Side-chain swaps in a minibinder against a tyrosine specific protein phosphatases domain-containing protein

Target sequence: MTSTERSIISQISTEPDEEENTITSASVPSVAAPRVLIPPLSFALVSTGVYRSGCPMPLNFPFLTKLHLKTIIYLADQDLPSDLHTFIAQNSIQVFHFRVQQVRGDDLANTANTNGIVLTNGYGFQQTARRRSSVEKEKKEKGENDPEITRQALELLLDNRNFPILIHSNKGKHRSGVLVACMRKLLQNWAFESVRTEYHYFAGEKGKADIEFIEKFEPKLHYDERWSPCWLRPSPGDDILIKISKDVRL

Starting binder sequence: MKKLKQQLLDLEEMMQLNFQTFLAVKKVPGISEEEKQKQFESFIQKQAKIIKAYEKVEKKLNK

Folding the sequences together gives this model.
Amino acid sequence: MTSTERSIISQISTEPDEEENTITSASVPSVAAPRVLIPPLSFALVSTGVYRSGCPMPLNFPFLTKLHLKTIIYLADQDLPSDLHTFIAQNSIQVFHFRVQQVRGDDLANTANTNGIVLTNGYGFQQTARRRSSVEKEKKEKGENDPEITRQALELLLDNRNFPILIHSNKGKHRSGVLVACMRKLLQNWAFESVRTEYHYFAGEKGKADIEFIEKFEPKLHYDERWSPCWLRPSPGDDILIKISKDVRL
Amino acid sequence: MKKLKQQLLDLEEMMQLNFQTFLAVKKVPGISEEEKQKQFESFIQKQAKIIKAYEKVEKKLNK
């Protein structure tokens, strides 16, 4: 154990052991509950109300129940595994499934409102799996990032009515890492070197194309200030955030 | 220099998020002591890497 690790242990011993909000208070007496609660692969807190992980497995479901998730942002090309789909439905979790493929079968250009997005009321709602041109398949295999998908996912994070949110992909590394990195850069005003450091801690040393995307990505994001997350901290003078005023109910 | 100060703030936040992740897992009812120990070891290793990055930036700033 290095001296740095010994310093960390001392720091933990001095931190207050505060009771967190509703997660622990929602527990009922264990009735045939699993003996062990196991977090999903690469599980981490991103910010208040936002978590990240790899794809949950049935072993992880008791743990996820304790998070009281309202929303899952699923960043993968594959359909949700059947066990996960069932868990989502049983817990009334809304799912936004983002994939690279265009929506609505073979001629997807005609349906812009579902451009790779699947919206459900607790179910995975897949619309694009049947459109498999070799070009689009090749893009997915290369891990291409879609600016419109990333923009839409960020707008979900800008609305605390969606919280708690779990962001997940297959391993919780690259696609989840890109979304979180864009959140840090654009919504929390992190220095780019810090964004890159966090990305690599989860995704490892590869990911040059992901880093280039994060660096160049400068969207316009619409949000309602009434529901903005407490961690929102954009750079002064950036025009990326556009307040929605149409739906103000006073 | 202002970028270096911002990097220090971001790395401090990264350390805090890593610590809060560990606390969130530790507080889940029914989690085994074995799993808590695994999460603690993961937390220590990740925190050490972040602290090393922090120290490198701090040295540049205080030069």
């Amino acid at each position: 154990m290095t001296s740095t690790e010994r310093s960390i242990i001392s720091q933990i011993s001095t931190e207050p052991d505060e009771e967190e909000n509703t997660i622990t208070s929602a527990s009922v007496p264990s009735v045939a509950a699993p003996r062990v609660l196991i977090p999903p692969l690469s599980f981490a807190l991103v910010s208040t109300g936002v978590y990240r992980s790899g794809c949950p497995m049935p072993l992880n479901f008791p743990f996820l129940t304790k998070l009281h998730l309202k929303t899952i942002i699923y960043l993968a090309d594959q359909d949700l595994p059947s066990d996960l789909h069932t868990f989502i439905a049983q817990n009334s979790i809304q799912v936004f499934h983002f994939r690279v493929q265009q929506v609505r079968g073979d001629d997807l250009a005609n349906t812009a409102n579902t451009n790779g997005i699947v919206l459900t009321n607790g179910y995975g709602f897949q619309q694009t799996a049947r459109r498999r041109s070799s070009v689009e398949k090749e893009k997915k295999e290369k891990g291409e990032n879609d600016p419109e998908i990333t923009r839409q996912a960020l707008e979900l994070l800008l609305d605390n009515r969606n919280f708690p949110i779990l962001i997940h992909s297959n391993k919780g590394k690259h696609r989840s890492g890109v979304l979180v990195a864009c959140m840090r850069k654009l919504l929390q005003n992190w220095a780019f070197e810090s964004v890159r450091t966090e990305y690599h801690y989860f995704a490892g040393e590869k990911g040059k194309a992901d880093i280039e995307f994060i660096e160049k990505f400068e969207p316009k994001l619409h949000y309602d200030e009434r529901w903005s997350p407490c961690w929102l901290r954009p750079s002064p003078g950036d025009d990326i955030l556009i307040k929605i005023s149409k739906d103000v109910r006073l | 220099m202002k970028k270096l100060k911002q990097q220090l703030l971001d790395l401090e936040e990264m350390m805090q998020l890593n610590f809060q992740t560990f606390l969130a897992v530790k507080k889940v009812p029914g989690i085994s002591e074995e799993e808590k120990q695994k999460q603690f070891e993961s937390f220590i290793q990740k925190q050490a890497k972040i602290i090393k990055a922090y120290e490198k930036v701090e040295k540049k700033l205080n030069k």

All structures and binding outcomes here are computed predictions, with no measurements behind them.

Problem: How does the binder mutant L17→D fare against the target, compared with the starting design?

Solution: It is predicted to fare far worse. L17, in the binder's first helix, rests against the target's L45, whereas the mutant finds no reliable docking position. Aspartate probably loses that hydrophobic contact and puts a charge where water cannot easily reach it.

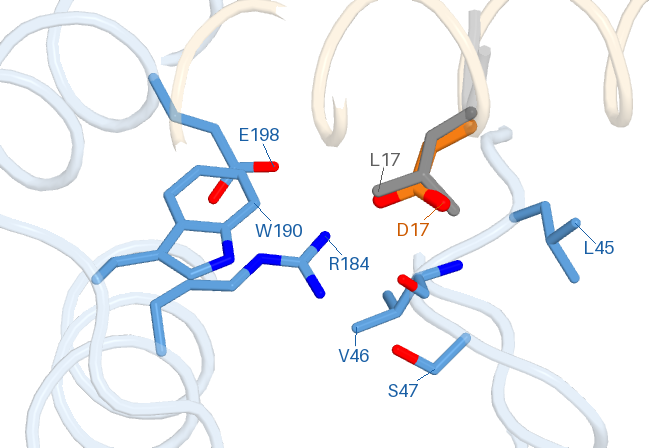
L17→D laid onto the earlier pose near the target's L45, V46 and W190, with the old side chain gray, the new one orange and target residues blue. Here and below, any dashes link polar atoms that lie close in one sampled model; the discussion ignores those that don't recur across predictions.

Problem: I'm tempted to drop D10→E from the panel. Would that mean missing a better binder?

Solution: No, drop it; predicted binding declines steeply. The binder's D10, also in the first helix, touches the target's W190 and S194 and hydrogen-bonds to S194 and the A191 backbone. With glutamate, no convincing complex emerges. The charge is unchanged, so the extra length likely spoils a close fit.

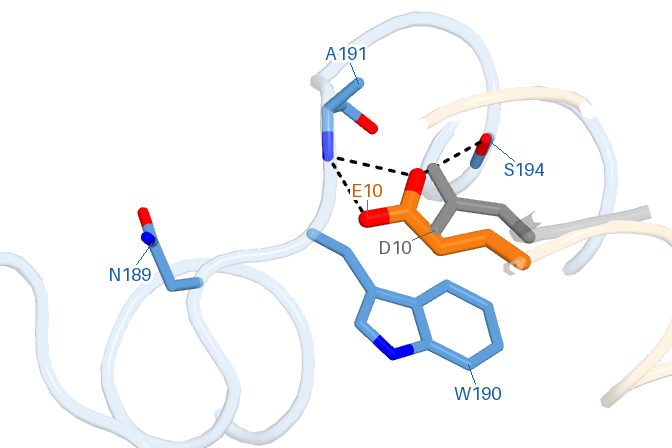
D10→E beside the target's W190, A191 and S194.

Problem: What verdict would you give G30→R for binding the target?

Solution: Very unfavourable; computed binding falls sharply. G30, in the loop between the binder's helices, only grazes the target's R35, V36 and L37, yet the mutant cannot be placed with confidence. Arginine may crowd this stretch, repel R35 or disfavour a backbone turn that glycine allows.

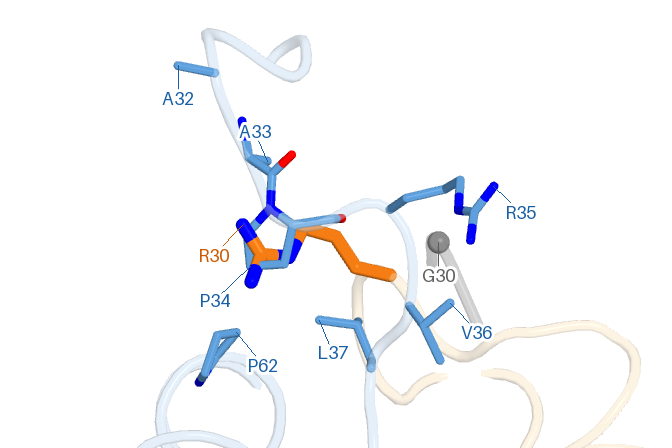
G30→R laid onto the earlier pose beside the target's R35, V36 and L37.

Problem: Does the S32→P mutant bind the target more tightly than the starting design?

Solution: Yes, it is predicted to bind more tightly. S32 in the binder's loop has no lasting contact, but proline settles against the target's V36, and the binder's E35 gains contact with the target's I38. The ring plausibly stiffens the loop while offering a nonpolar surface to these hydrophobic residues. This mutant becomes the current lead.

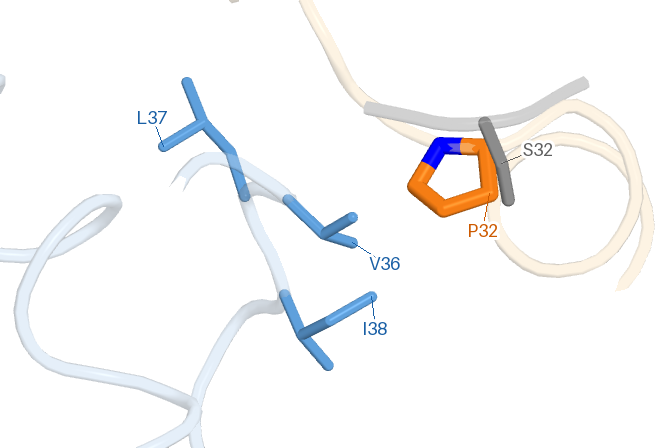
S32→P beside the target's V36, L37 and I38.

Problem: Does F40→W improve binding, or is it a liability?

Solution: It's a major liability in the prediction. F40, in the binder's second helix, lies against the target's I9 and I12, while tryptophan holds no stable contact. The binder's F19, E35 and F43 also lose touch with the target's E15, I38 and I8, respectively. The larger ring seems to fit poorly and disturb the surrounding packing.

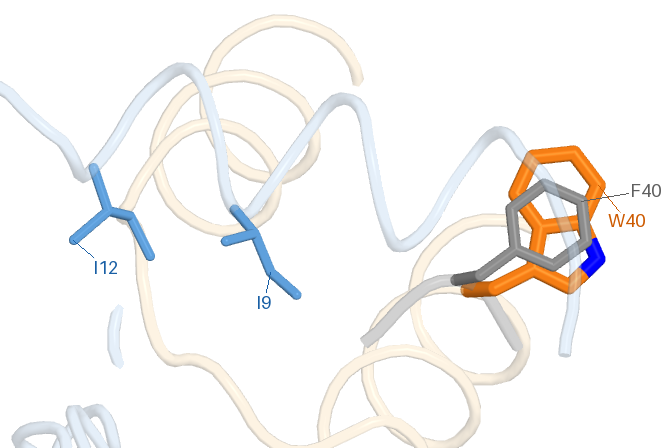
F40→W beside the target's I9 and I12.

Problem: How does E55→Y fare compared with the current lead?

Solution: It fares far worse in the model. Neither side chain at this second-helix position keeps hold of the target, so direct contacts do not explain the result. The binder does shift, separating its F19, F40 and F43 from the target's E15, I9 and I8, respectively.

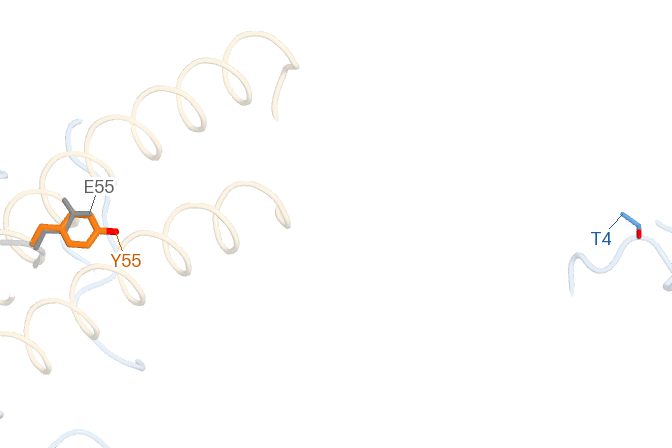
E55→Y near the target's T4.

Problem: Would dropping D10→K from the panel mean missing a better binder?

Solution: No; expected binding is much weaker. No dependable pose remains to replace aspartate's hydrogen bonds with the target's A191 and S194. Lysine reverses the charge, but glutamate keeps it and also does badly, so length may be their shared problem.

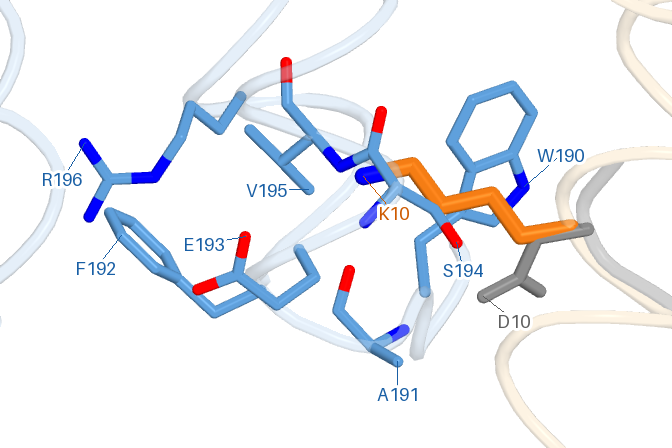
D10→K laid onto the earlier pose near the target's W190, A191 and S194.

Problem: What is your verdict on K46→Y?

Solution: Favourable; predicted binding goes up. In the current lead, the second-helix K46 touches only the target's Y201, whereas tyrosine meets both Y201 and F202. A broad ring probably covers this aromatic pair better than a flexible, charged chain. The current lead now carries S32→P/K46→Y.

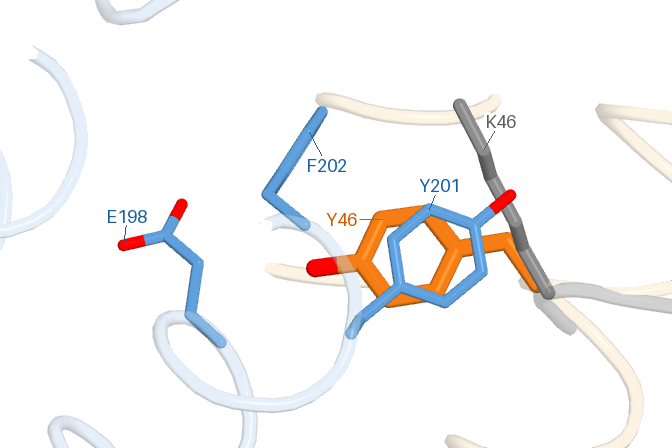
K46→Y beside the target's E198, Y201 and F202.

Problem: Does the D10→A mutant bind more tightly than the current lead?

Solution: No; modelled binding is weaker. Alanine still touches the target's W190 but cannot make the hydrogen bonds to A191 and S194. New hydrogen bonds from the binder's Q6 and G30 to the target's N189 and L37, and contact between the binder's L17 and W190, apparently fail to compensate. Being small seems insufficient here.

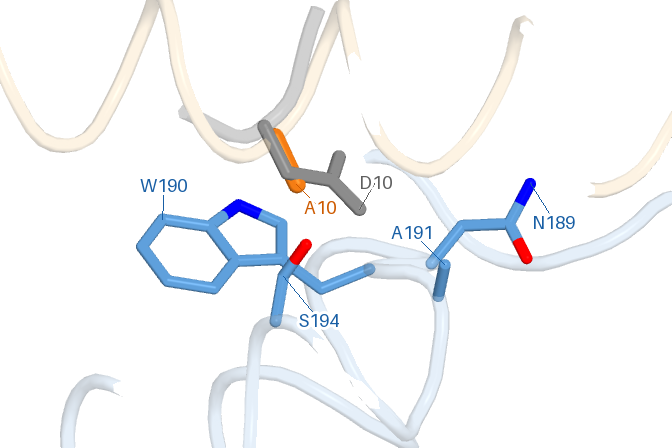
D10→A beside the target's W190, A191 and S194.

Problem: Is I31→V an improvement or a liability?

Solution: Neither; it's predicted to be neutral. Both branched, nonpolar side chains at this loop position touch the target's L37. The pose moves, bringing the binder's V28 against the target's K66 while the binder's F40 and F43 leave the target's I12 and its I44 leaves the target's E5. The current lead keeps isoleucine.

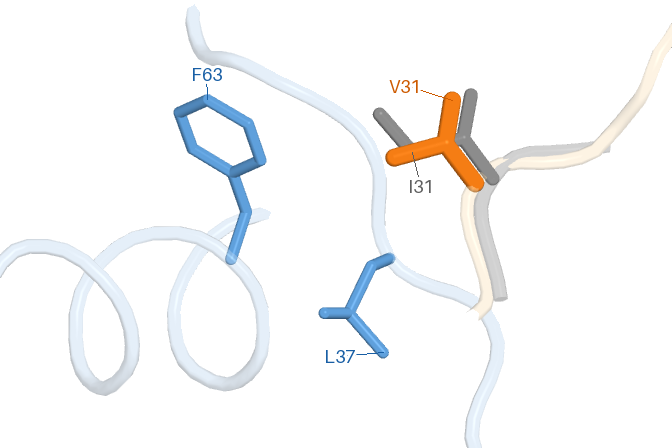
I31→V near the target's L37 and F63, with the old binder laid onto the new pose.

Problem: Briefly, how does K26→N compare with the current lead?

Solution: It is expected to fare about equally. K26, in the binder's first helix, forms a salt bridge with the target's D17, while asparagine has no regular partner. The binder's G30 gains a backbone hydrogen bond to the target's L37, and some packing on the target's F63 and I12 disappears. The salt bridge appears dispensable, and the current lead stands.

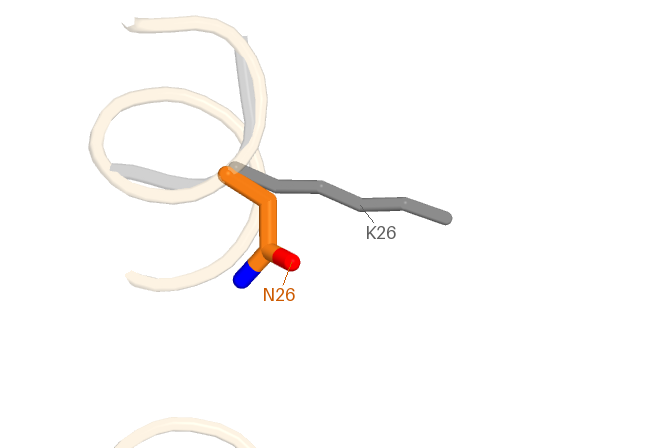
K26→N with the old binder laid onto the new pose and no target residue close enough to draw.

Problem: I'm inclined to leave out V25→I. Would I miss a better binder?

Solution: No, its computed binding is about the same. The first-helix V25 sits against the target's P39 and F43, and isoleucine also reaches the target's F63. This hydrophobic patch seems to accept the extra carbon without rewarding it, so valine stays.

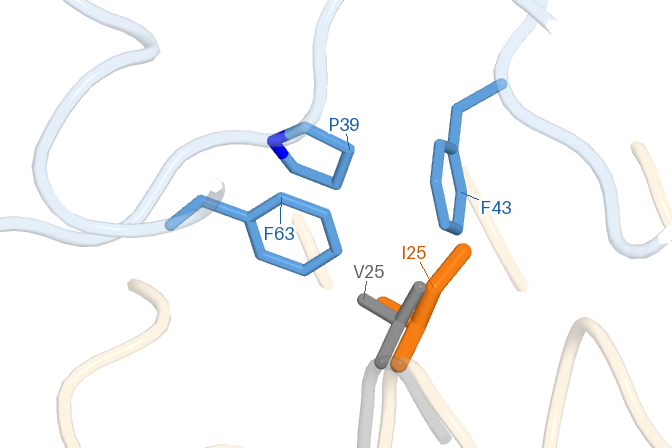
V25→I beside the target's P39, F43 and F63.

Problem: What verdict does K26→R earn?

Solution: Neutral; predicted binding is flat. Arginine keeps the positive charge but not lysine's salt bridge to the target's D17, and second-helix contacts with the target's I12 and E5 lapse. As with asparagine, the bridge seems to matter little, perhaps because water competes for it. Lysine stays.

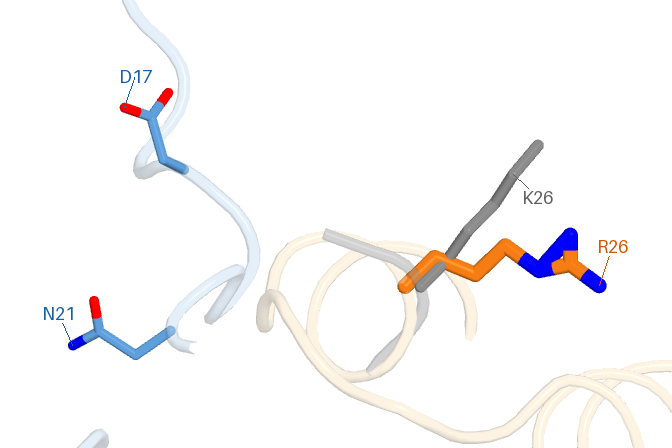
K26→R near the target's D17 and N21.

Problem: Does D10→S give tighter binding than the current lead?

Solution: No, modelled binding is essentially unchanged. Serine preserves the contact with the target's W190 and the hydrogen bonds to A191 and S194. The binder's Q6 also gains hydrogen bonds to the target's N189, and its L17 reaches W190. The site apparently needs a short hydrogen-bonding side chain, with the charge optional. The current lead retains aspartate.

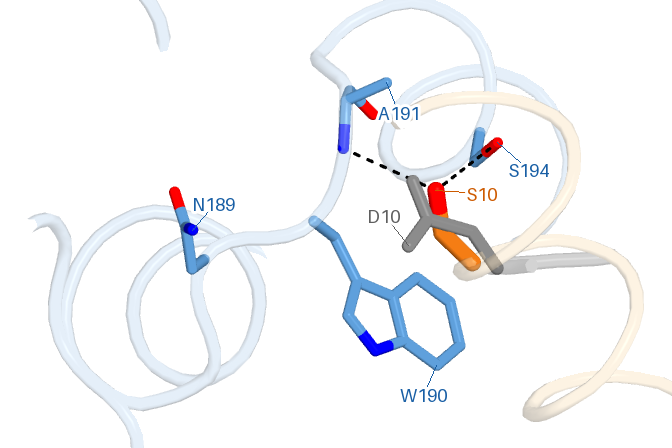
D10→S beside the target's W190, A191 and S194.

Problem: Does Q6→E help binding, or hinder it?

Solution: It's a predicted liability. The first-helix Q6 only brushes the target's N189 and A191, and glutamate makes no persistent contact. The binder shifts, gaining contact between its L17 and the target's W190 but losing packing on the target's I12 and E5. Neutral mutants lose that packing too, so the contacts leave the decline unexplained.

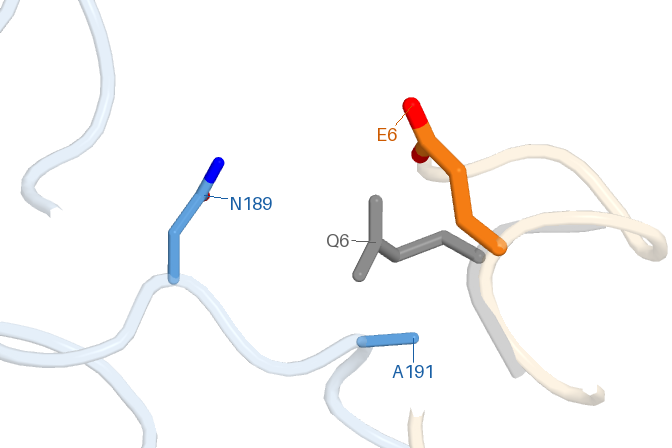
Q6→E near the target's N189 and A191.

Problem: How does E13→R fare relative to the current lead?

Solution: About equally, by prediction. The first-helix E13 hydrogen-bonds to the target's W190 and forms a salt bridge with its R233. Arginine gives up both bonds but still leans on W190, which the binder's L17 now touches too. Packing on that ring may count for more than charge. Glutamate stays.

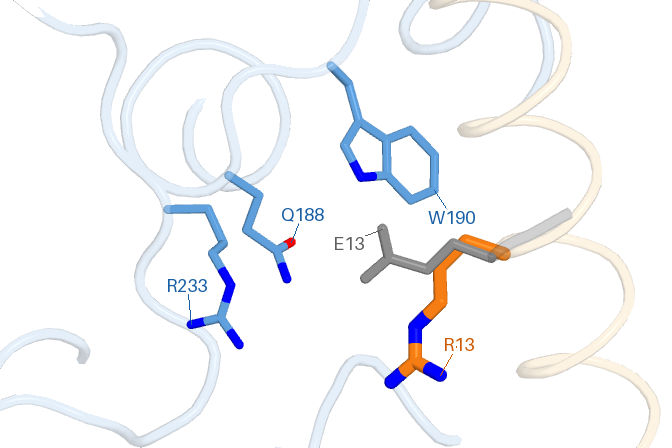
E13→R beside the target's Q188, W190 and R233.

Problem: If I drop D10→Y from the panel, do I miss a better binder?

Solution: No; computed binding declines severely. The mutant has no trustworthy docked arrangement. Tyrosine has a hydroxyl, as serine does, but its ring probably cannot fit where aspartate bonds to the target's A191 and S194.

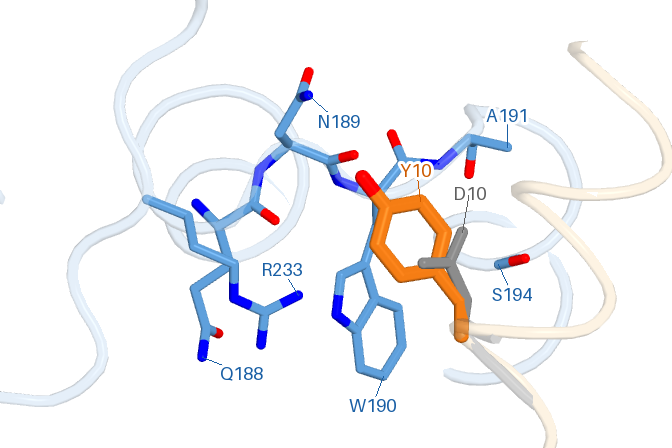
D10→Y laid onto the earlier pose near the target's W190, A191 and S194.

Problem: How would you judge V28→M for binding the target?

Solution: Favourable; expected binding rises. V28 in the binder's loop touches the target's L37 and F63, and methionine keeps both while extending to K66. The binder's V25 gains contact with F63, and its G30 forms a backbone hydrogen bond with L37. The longer, flexible nonpolar chain likely fills this patch better and helps seat the loop. The swap joins the current lead.

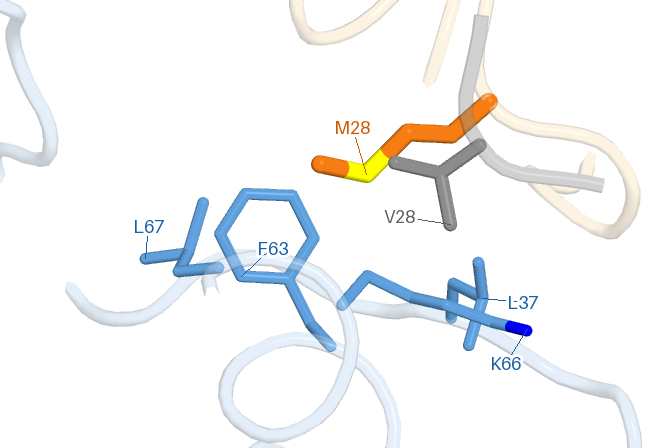
V28→M beside the target's L37, F63 and K66.

The best design overall carries V28→M/S32→P/K46→Y and is predicted to bind far better than the start, with a confidently modelled interface.

Final binder sequence: MKKLKQQLLDLEEMMQLNFQTFLAVKKMPGIPEEEKQKQFESFIQYQAKIIKAYEKVEKKLNK

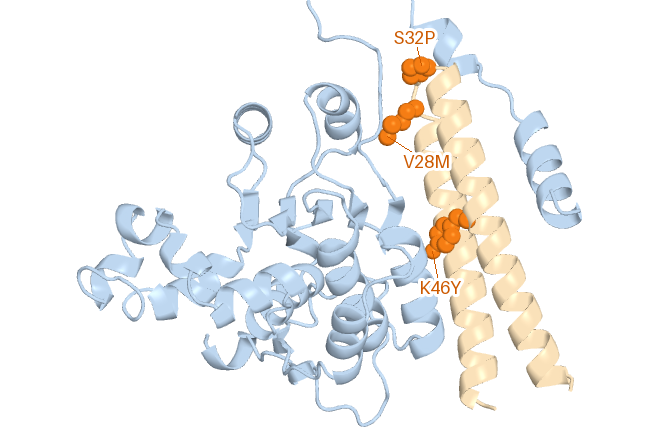
The whole final complex, with the target pale blue, the binder pale orange and side chains that differ from the start as orange spheres.

The predictions favor a compact polar anchor surrounded by well-fitted hydrophobic contacts. Binder position 10 wants aspartate or serine to hydrogen-bond with the target's A191 and S194. Position 17 suits leucine against the target's L45, position 40 phenylalanine against the target's I9 and I12, and position 46 tyrosine against the target's Y201 and F202. In the binder's loop, M28, G30 and P32 suit the target's V36 to I38, F63 and K66. The binder's M14, T21 and F43 also line the interface but remain untested.

Valine and isoleucine do about equally well at binder positions 25 and 31, and the salt bridges from 13 and 26 appear optional. The predictions argue against long or bulky side chains at 10, alanine there to a lesser degree, and glutamate at 6, aspartate at 17, arginine at 30, tryptophan at 40 and tyrosine at 55.